# Antibody substitutions against an NfeD-like domain

The target is an NfeD-like C-terminal domain-containing protein from a Chloroflexota bacterium.

Target sequence: MLRQAESSESFSLQDMVGSTGRVSVAIPANKFGTVMISFAGASHNMTATADDEIAAGKQVKVVSVAGTNLVVTPTSVATNEGARSDA

Starting antibody Fv, numbered sequentially along each chain: VH: QVHLVQSGSELKKPGASVKVSCKASGYISPWSTFKWVRQAPGQGLEWMGWILRVTGERAYAQGFTGRFVFSLDTSVDTAFLEISSLKTEDTGIYYCATRDPSGDFGYFNFSGDRIVWGRGTLVTVSS VL: QSVLTQPPSASGTPGQSVNISCSGSSSNIGLYSVYWYQQLPGTAPKLLIYRSDERPSGVPDRFSGSKSDTSASLAISGLRSEDEADYYCATKDDDSEISLFGGGTKLTVL

Predicted structure:
């Protein structure tokens, strides 16, 4: 199927890097599931992989493209707080 | 095949800092993470967190969100763990690990899910 | 908080079989794949089982993994003296989004 009928612009999978969404079909480590990504005012159901397993329903961000698949990472993990006194 | 070469043992005093390196040789995929694991003397393994190779984004397990910092030098495929304000309870072996895509294919290797480990870096913190 | 519980020790004689259990919860083993690592004395851990029941190439088929509900098991048949090591299960924790290790099982081959 072609892109959404309203699109007057050409865009590629690479344009989705940095977009966020949610896992719809769980992603096994280094295998494929699916994600629903918000991009250009629409939701896109895309095949995706990740370095580690991500359960359905988890929030993700697109970090790369591999062939016709998105590569995602979770957005809800704890991060190091800069400037902590014991850093 | 991927090999991880870690820097040598460190002997430090409390309050000092240490920076452990983990250099990858061989192919690793752009979206692989470098993972860090601690093992205190006589204790089990403890996940510390990871850093994503392609973006430098990082995640830390509970208990490692303060004095522990992961970083990268992607020009030489080297990950770093820096520990500041060292305490005696930081004594242990620090391992790095990453996905090895070797086997049949690079980044689409479905023949196995391999994780390779560095040999570990002993950090001893004592007065 | 989430914990993976392993027996602290296990033993067997050469040629026999041993099972090492790993008990978790619906928020870890119940949702995610289980990995097993072997750590020989003085060495780094080595991946033994991934995706709960699969072996990387080079791992003999006398090592097998299984999972049911919130528990996992590593079976080692045809025990050899070189199997004497510490064994760790690992899985992802849904609440923290970070992996967990079990406490480890020291296997002695008598």
């Amino acid at each position: 199927m072609l892109r959404q009928a309203e699109s007057s612009e050409s865009f590629s999978l690479q344009d989705m890097v940095g977009s966020t969404g949610r896992v719809s079909v769980a992603i096994p480590a280094n295998k494929f599931g699916t994600v629903m990504i918000s991009f250009a005012g629409a939701s896109h159901n895309m095949t995706a992989t990740a370095d580690d397993e991500i359960a359905a329903g988890k929030q993700v961000k697109v970090v790369s493209v591999a062939g016709t698949n998105l590569v995602v990472t979770p957005t809800s993990v704890a991060t190091n707080e800069g400037a902590r006194s014991d850093a | 095949q991927v090999h991880l070469v870690q820097s040598g043992s460190e002997l430090k005093k409390p309050g000092a800092s240490v920076k452990v390196s983990c250099k990858a040789s061989g192919y690793i995929s752009p979206w692989s993470t470098f993972k860090w694991v601690r093992q205190a003397p006589g204790q089990g393994l403890e996940w510390m967190g990871w850093i994503l190779r392609v973006t430098g984004e990082r995640a830390y397990a509970q208990g490692f969100t303060g004095r522990f910092v992961f970083s990268l030098d992607t020009s030489v495929d080297t990950a770093f763990l820096e520990i500041s304000s060292l305490k005696t309870e930081d004594t242990g072996i620090y391992y790095c690990a990453t996905r090895d895509p070797s086997g049949d294919f690079g980044y689409f290797n479905f023949s196995g899910d391999r994780i390779v480990w560095g040999r570990g870096t002993l950090v001893t913190v004592s007065s | 908080q989430s914990v993976l519980t392993q027996p602290p020790s296990a033993s067997g004689t050469p040629g026999q079989s041993v099972n090492i259990s790993c008990s978790g919860s619906s928020s870890n083993i119940g949702l995610y794949s289980v990995y097993w690592y072997q750590q020989l004395p003085g060495t780094a851990p080595k991946l033994l089982i991934y995706r709960s029941d699969e072996r990387p190439s080079g791992v003999p088929d006398r090592f097998s993994g299984s999972k049911s509900d919130t528990s996992a098991s590593l079976a080692i048949s045809g025990l050899r003296s070189e199997d004497e090591a510490d064994y760790y299960c690992a899985t992802k924790d849904d609440d923290s989004e970070i992996s967990l290790f079990g406490g480890g099982t020291k296997l002695t081959v008598l």

None of these antibodies was made or tested, so all structures and binding effects are computed predictions.

## VH Phe108Tyr / VL Tyr32Asp

In the starting design, our baseline, VH Phe108 in CDR-H3 rests against target Phe32, and VL Tyr32 in CDR-L1 lies against target Glu53 and Ala55. What happens when both become more polar?

Prediction: The mutant is far inferior by the score, with no reliable binding pose. Aspartate near target Glu53 could cause repulsion, though neither substitution is tested alone.

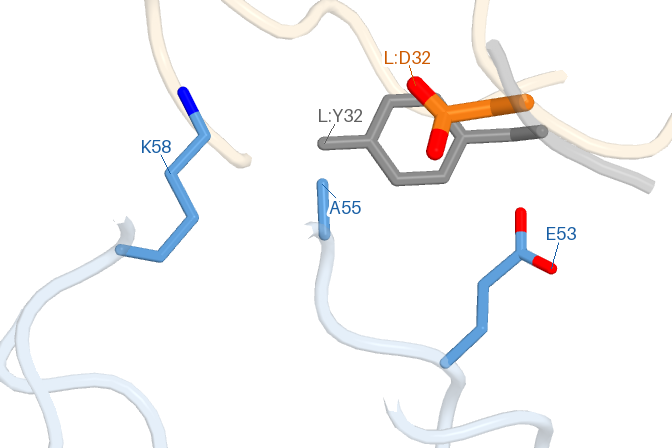
VL Tyr32Asp near target Glu53, Ala55 and Lys58, with the old side chain gray, the new one orange and target residues blue. Throughout, dashed lines are the polar contacts of just the one model drawn; the text goes by what most predictions agree on, which may be fewer bonds.

## VH Phe108Ile / VL Tyr32Ser

Can smaller side chains take over these same contacts with target Phe32, Glu53 and Ala55?

Prediction: Predicted affinity falls. VH Ile108 makes no lasting contact, and VL Ser32 only grazes target Glu53. Both probably lack the reach of the rings they replace.

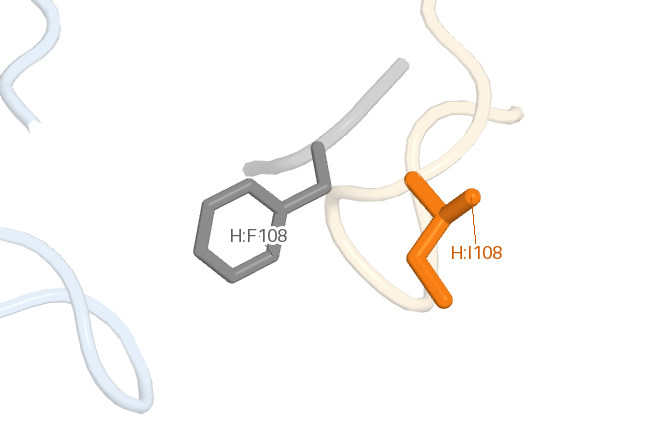
VH Phe108Ile, with the old binder overlaid on the new pose and no target residue near enough to draw.

## VH Leu52Gln/Asp113Tyr

VH Leu52 in CDR-H2 contacts target Val63 and Thr73, while VH Asp113 in CDR-H3 just brushes target Ala29. What does a polar residue at the first site and a ring at the second do?

Prediction: The score is essentially unchanged, and the baseline stays. The pose shifts: VH Gln52 keeps only target Thr73, while VH Tyr113 meets target Ala29 and Asn30. Gains may offset losses, which include VH Thr33's backbone hydrogen bond to target Asp51.

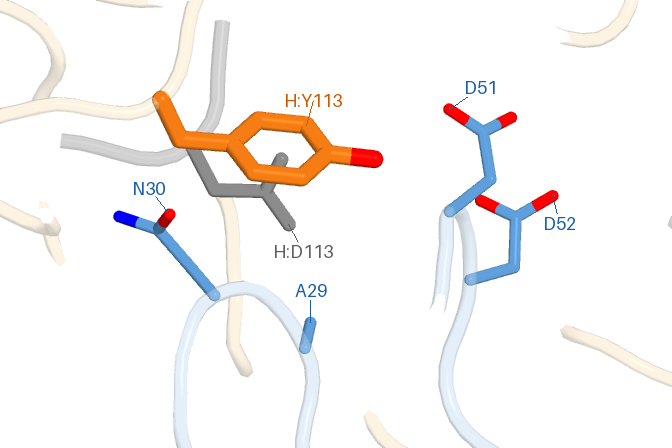
VH Asp113Tyr beside target Ala29, Asn30, Asp51 and Asp52.

## VH Trp50Ile / VL Ser33Asn

VH Trp50 in CDR-H2 leans on target Val77. VL Ser33 in CDR-L1 hydrogen-bonds to target Glu53 through backbone and side chain. How does this pair fare?

Prediction: It is predicted to impair binding. VL Asn33 preserves the hydrogen bonding, but VH Ile50 loses hold of the target, and VH framework contacts with target Thr79 and Asn80 disappear. Removing the large ring is the likelier cause.

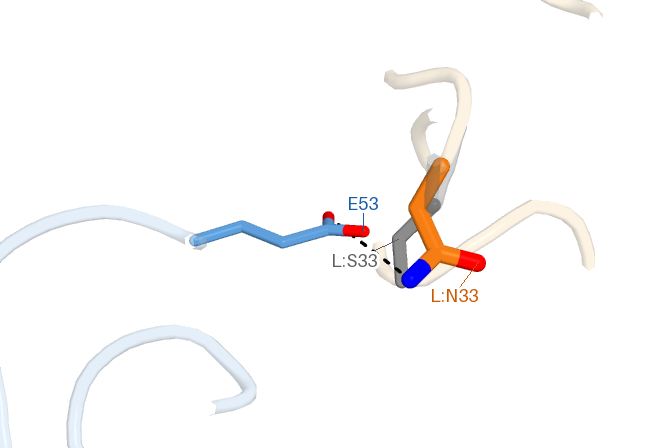
VL Ser33Asn beside target Glu53.

## VH Leu52Ile / VL Tyr32Lys

VH Leu52 touches target Val63 and Thr73, and VL Tyr32 touches target Glu53 and Ala55. What follows from an isomer at one site and a positive charge at the other?

Prediction: Predicted affinity falls sharply, and no dependable pose emerges. Lysine might pair with target Glu53, but perhaps cannot replace the ring's flat surface. The VH substitution could also contribute.

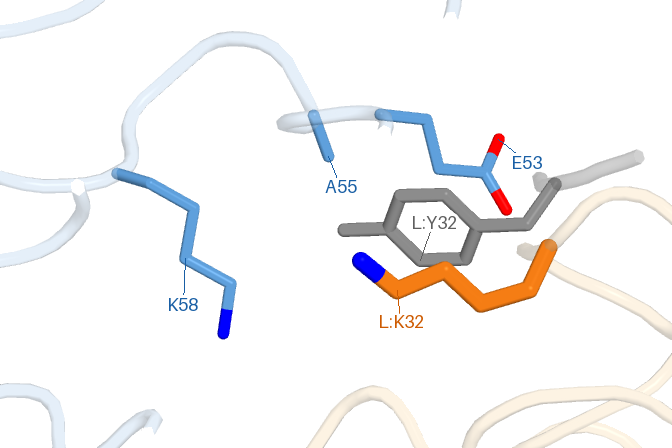
VL Tyr32Lys near target Glu53, Ala55 and Lys58.

## VH Tyr107Gly / VL Tyr32Asp

VH Tyr107 in CDR-H3 has no persistent target contact, whereas VL Tyr32 meets target Glu53 and Ala55. What if both tyrosines go?

Prediction: This mutant is far inferior by the score and has no credible pose. Both mutants carrying VL Tyr32Asp fare alike, which casts suspicion on it, although glycine may also loosen CDR-H3.

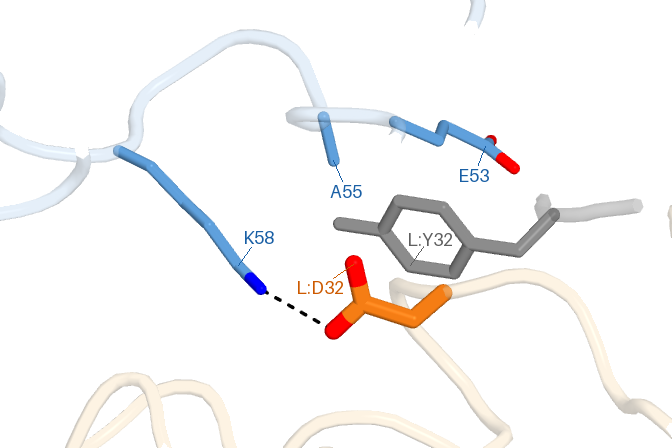
VL Tyr32Asp near target Glu53, Ala55 and Lys58.

## VH Phe110Val / VL Tyr32Arg

VH Phe110 in CDR-H3 sits against target Lys31 and Phe32. Can valine stand in there while arginine replaces VL Tyr32 beside target Glu53 and Ala55?

Prediction: The pair is predicted to impair binding severely, leaving the pose uncertain. Acidic, basic and small replacements for VL Tyr32 have all accompanied losses, suggesting that its ring matters, though a second substitution was always present.

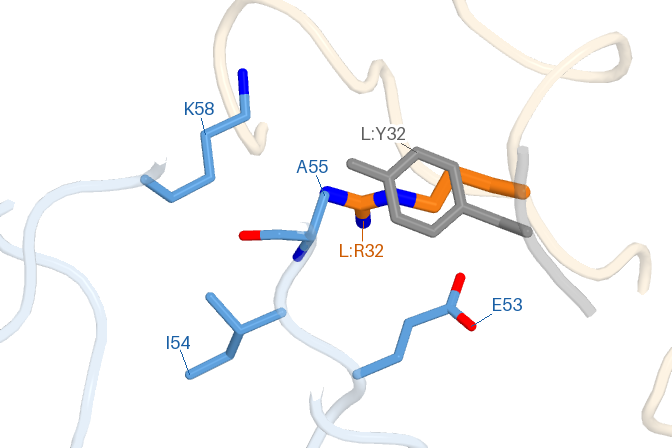
VL Tyr32Arg near target Glu53, Ile54, Ala55 and Lys58.

## VH Leu52Ile/Phe110Leu

VH Leu52 contacts target Val63 and Thr73, and VH Phe110 contacts target Lys31 and Phe32. What if both change but stay hydrophobic?

Prediction: Predicted affinity holds about level, and the baseline stays. In a shifted pose, VH Ile52 retains target Thr73, VH Leu110 has no stable contact, and VH Glu57 gains a hydrogen bond to target Thr75. Isoleucine's tolerance here points to VL Tyr32Lys as the source of the earlier loss.

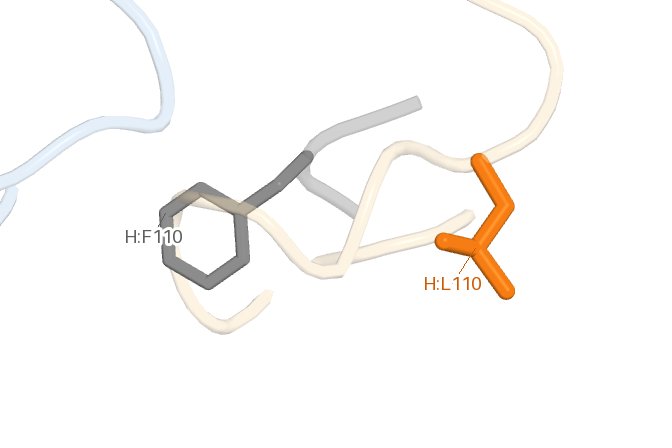
VH Phe110Leu, with the old binder overlaid on the new pose and no target residue within drawing range.

## VH Ser29Arg / VL Lys92Ile

VH Ser29 in CDR-H1 makes no lasting contact. VL Lys92 in CDR-L3 hydrogen-bonds to the backbone of target Glu53. What comes of adding one positive charge and removing another?

Prediction: Predicted affinity rises, and this mutant becomes the baseline. VL Ile92 nestles against target Glu53, while VH Arg29 has no consistent contact. Nonpolar packing may suit this spot better than a lysine that is costly to bury, but the substitutions are not separated.

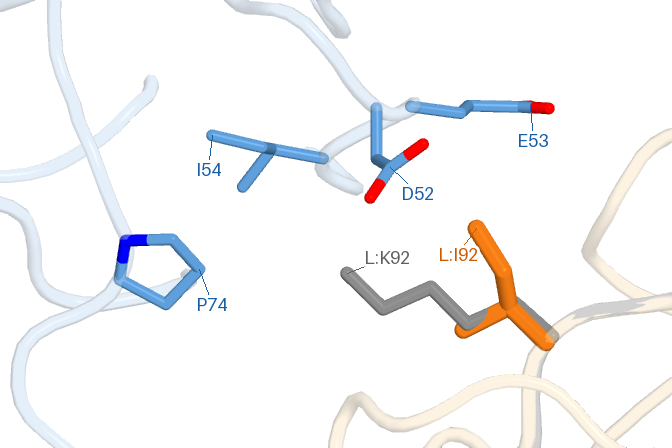
VL Lys92Ile among target Asp52, Glu53, Ile54 and Pro74.

## VL Glu97Asn/Ile98Val

In this baseline's CDR-L3, VL Glu97 forms a salt bridge with target Lys58, hydrogen-bonds to target Ser76 and touches target Pro74. VL Ile98 has no regular contact. What does shortening both do?

Prediction: The mutant is superior by the score and becomes the baseline. The pose shifts, with VL Asn97 hydrogen-bonding to target Lys58 and still touching Pro74, while VL Val98 remains uninvolved. A neutral amide may suffice because VL Asp94 already pairs with that lysine.

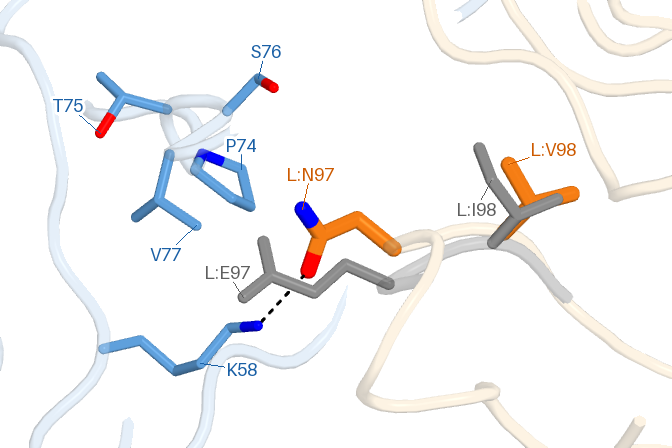
VL Glu97Asn/Ile98Val near target Lys58, Pro74, Thr75, Ser76 and Val77.

## VH Arg99Lys / VL Leu31Val

VH Arg99 in CDR-H3 touches target Asn30 and holds target Asp51 by a salt bridge and a hydrogen bond to its backbone. VL Leu31 in CDR-L1 skims target Glu53. Do conservative substitutions matter here?

Prediction: The score hardly moves, so the baseline stands. VH Lys99 keeps the hydrogen bond but moves its salt bridge to target Asp52, and VL Val31 stays peripheral. Either positive side chain seems to suit this acidic loop.

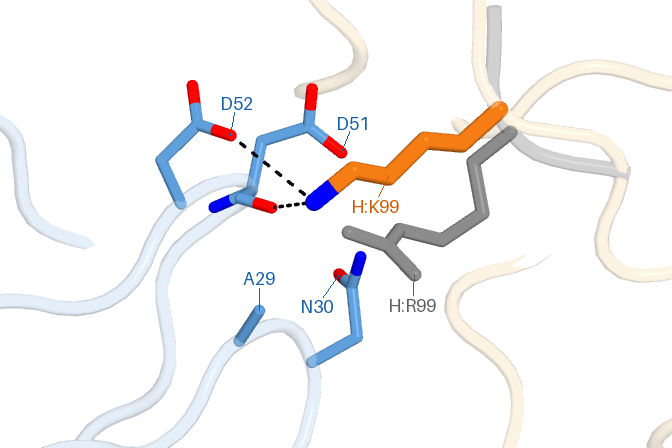
VH Arg99Lys beside target Ala29, Asn30, Asp51 and Asp52.

## VH Phe110Leu / VL Arg51Lys

VH Phe110 now touches only target Phe32. VL Arg51 in CDR-L2 hydrogen-bonds to target Ala29's backbone and lies against the like-charged target Lys31. What happens when both shrink?

Prediction: Predicted affinity is about the same, and neither substitution is kept. VH Leu110 disengages, and VL Lys51 retains only the proximity to target Lys31. As the pose shifts, new VH Trp31 contacts with target Asn30 and Asp51 may compensate.

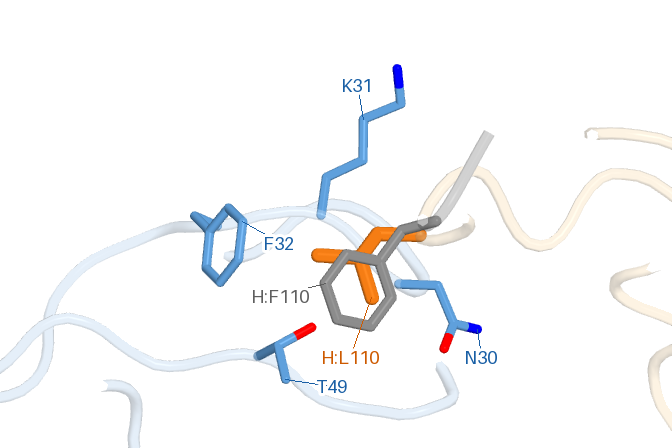
VH Phe110Leu near target Asn30, Lys31, Phe32 and Thr49.

## VH Pro30Asp/Glu57Asp

VH Pro30 in CDR-H1 has no sustained contact, while VH Glu57 in CDR-H2 forms a salt bridge with target Lys61. How do aspartates fare at both sites?

Prediction: They are predicted to improve binding, giving a new baseline. VH Asp30 hydrogen-bonds to target Ser64, VH Asp57 keeps the salt bridge, and VH Trp31 gains contact with target Asp51. The added hydrogen bond may help, as may a CDR-H1 freed from proline, but neither substitution is isolated.

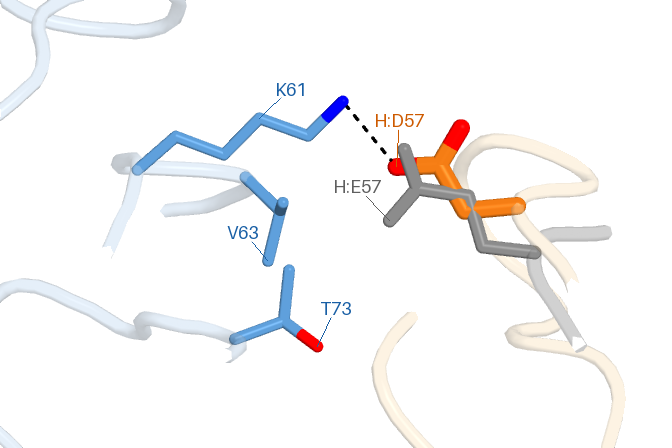
VH Glu57Asp beside target Lys61, Val63 and Thr73.

## VH Phe108Leu / VL Asp53Asn

VH Phe108 now contacts target Phe32 and Thr49, and VL Asp53 in CDR-L2 has no stable partner. What is the effect of removing the ring and the charge?

Prediction: The mutant roughly ties the baseline, which stays. VH Leu108 still reaches target Phe32, VL Asn53 remains unengaged, and VH Arg99 gains a salt bridge with target Asp52. Leucine appears adequate here.

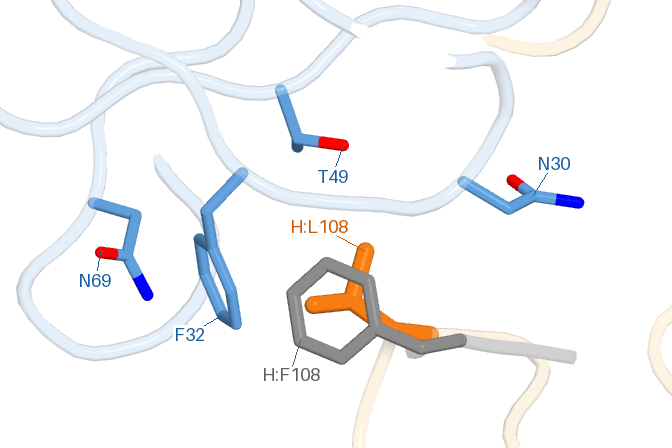
VH Phe108Leu near target Asn30, Phe32, Thr49 and Asn69.

## VH Arg58Thr/Phe108Leu

VH Arg58 in CDR-H2 makes no persistent contact. What if it changes while leucine again replaces VH Phe108 against target Phe32 and Thr49?

Prediction: Predicted affinity barely changes, and the baseline is retained. VH Thr58 finds no partner, and VH Leu108 merely brushes target Asn30. The ring's contacts seem dispensable in this background.

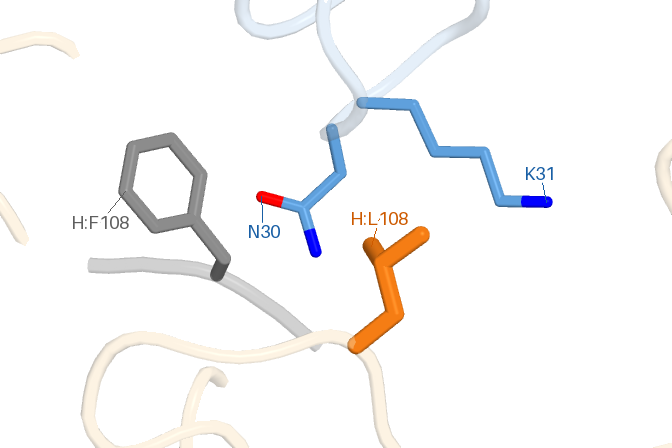
VH Phe108Leu near target Asn30 and Lys31, with the old binder overlaid on the new pose.

## VH Ile28Leu/Phe108Leu

VH Ile28 in CDR-H1 has no lasting contact, unlike VH Phe108 against target Phe32 and Thr49. What do leucines at both positions do?

Prediction: The score is again level, leaving the baseline in place. Neither leucine holds the target. VH Asp30 loses its hydrogen bond to target Ser64, perhaps offset by a salt bridge from VH Arg99 to target Asp52.

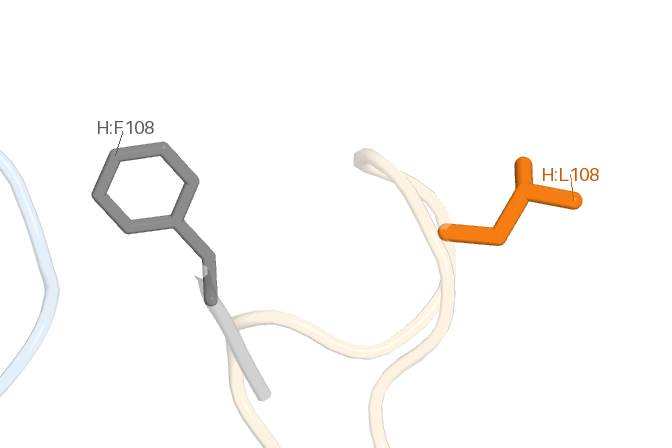
VH Phe108Leu, with the old binder overlaid on the new pose and no target residue close enough to show.

## What this target wants from a binder

The best design carries VH Ser29Arg/Pro30Asp/Glu57Asp and VL Lys92Ile/Glu97Asn/Ile98Val. It is far superior to the start by the score, with a confidently predicted interface.

Final sequence: VH: QVHLVQSGSELKKPGASVKVSCKASGYIRDWSTFKWVRQAPGQGLEWMGWILRVTGDRAYAQGFTGRFVFSLDTSVDTAFLEISSLKTEDTGIYYCATRDPSGDFGYFNFSGDRIVWGRGTLVTVSS VL: QSVLTQPPSASGTPGQSVNISCSGSSSNIGLYSVYWYQQLPGTAPKLLIYRSDERPSGVPDRFSGSKSDTSASLAISGLRSEDEADYYCATIDDDSNVSLFGGGTKLTVL

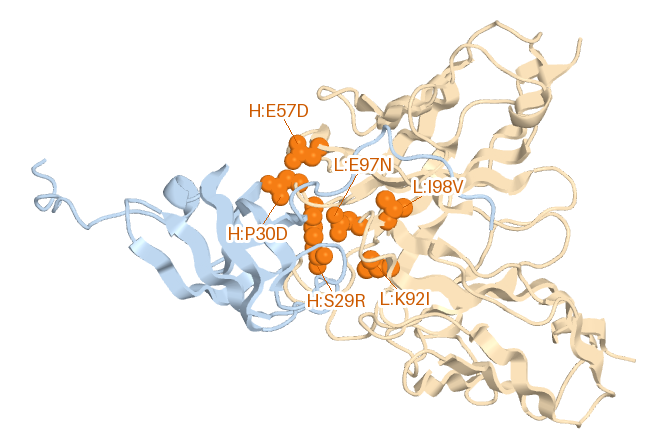
The final complex, with the target pale blue, the binder pale orange and side chains that differ from the start as orange spheres.

The predictions favor meeting target Asp51 and Asp52 with positive side chains, VH Lys35 and arginine or lysine at VH 99, alongside hydrogen bonds from VH Thr33. Target Glu53 is best served by the ring of VL Tyr32, hydrogen bonds from VL Ser33 and packing from VL Ile92. Target Lys58 takes VL Asp94 and the neutral VL Asn97, while target Lys61 takes an acid at VH 57.

In the final model, VH Arg29 and Asp30 hydrogen-bond to target Asn30 and Ser64, respectively. VH Trp31, never varied, covers a broad patch including target Ala66 and Val71, and VH Leu52, Val54 and Thr55 surround target Val63.

Leucine is tolerated at VH 108 and 110, without predicted gain. The predictions argue against charged or small residues at VL 32 and, less firmly, against shrinking VH Trp50. Because every mutant carries paired substitutions, these single-position preferences remain inferences.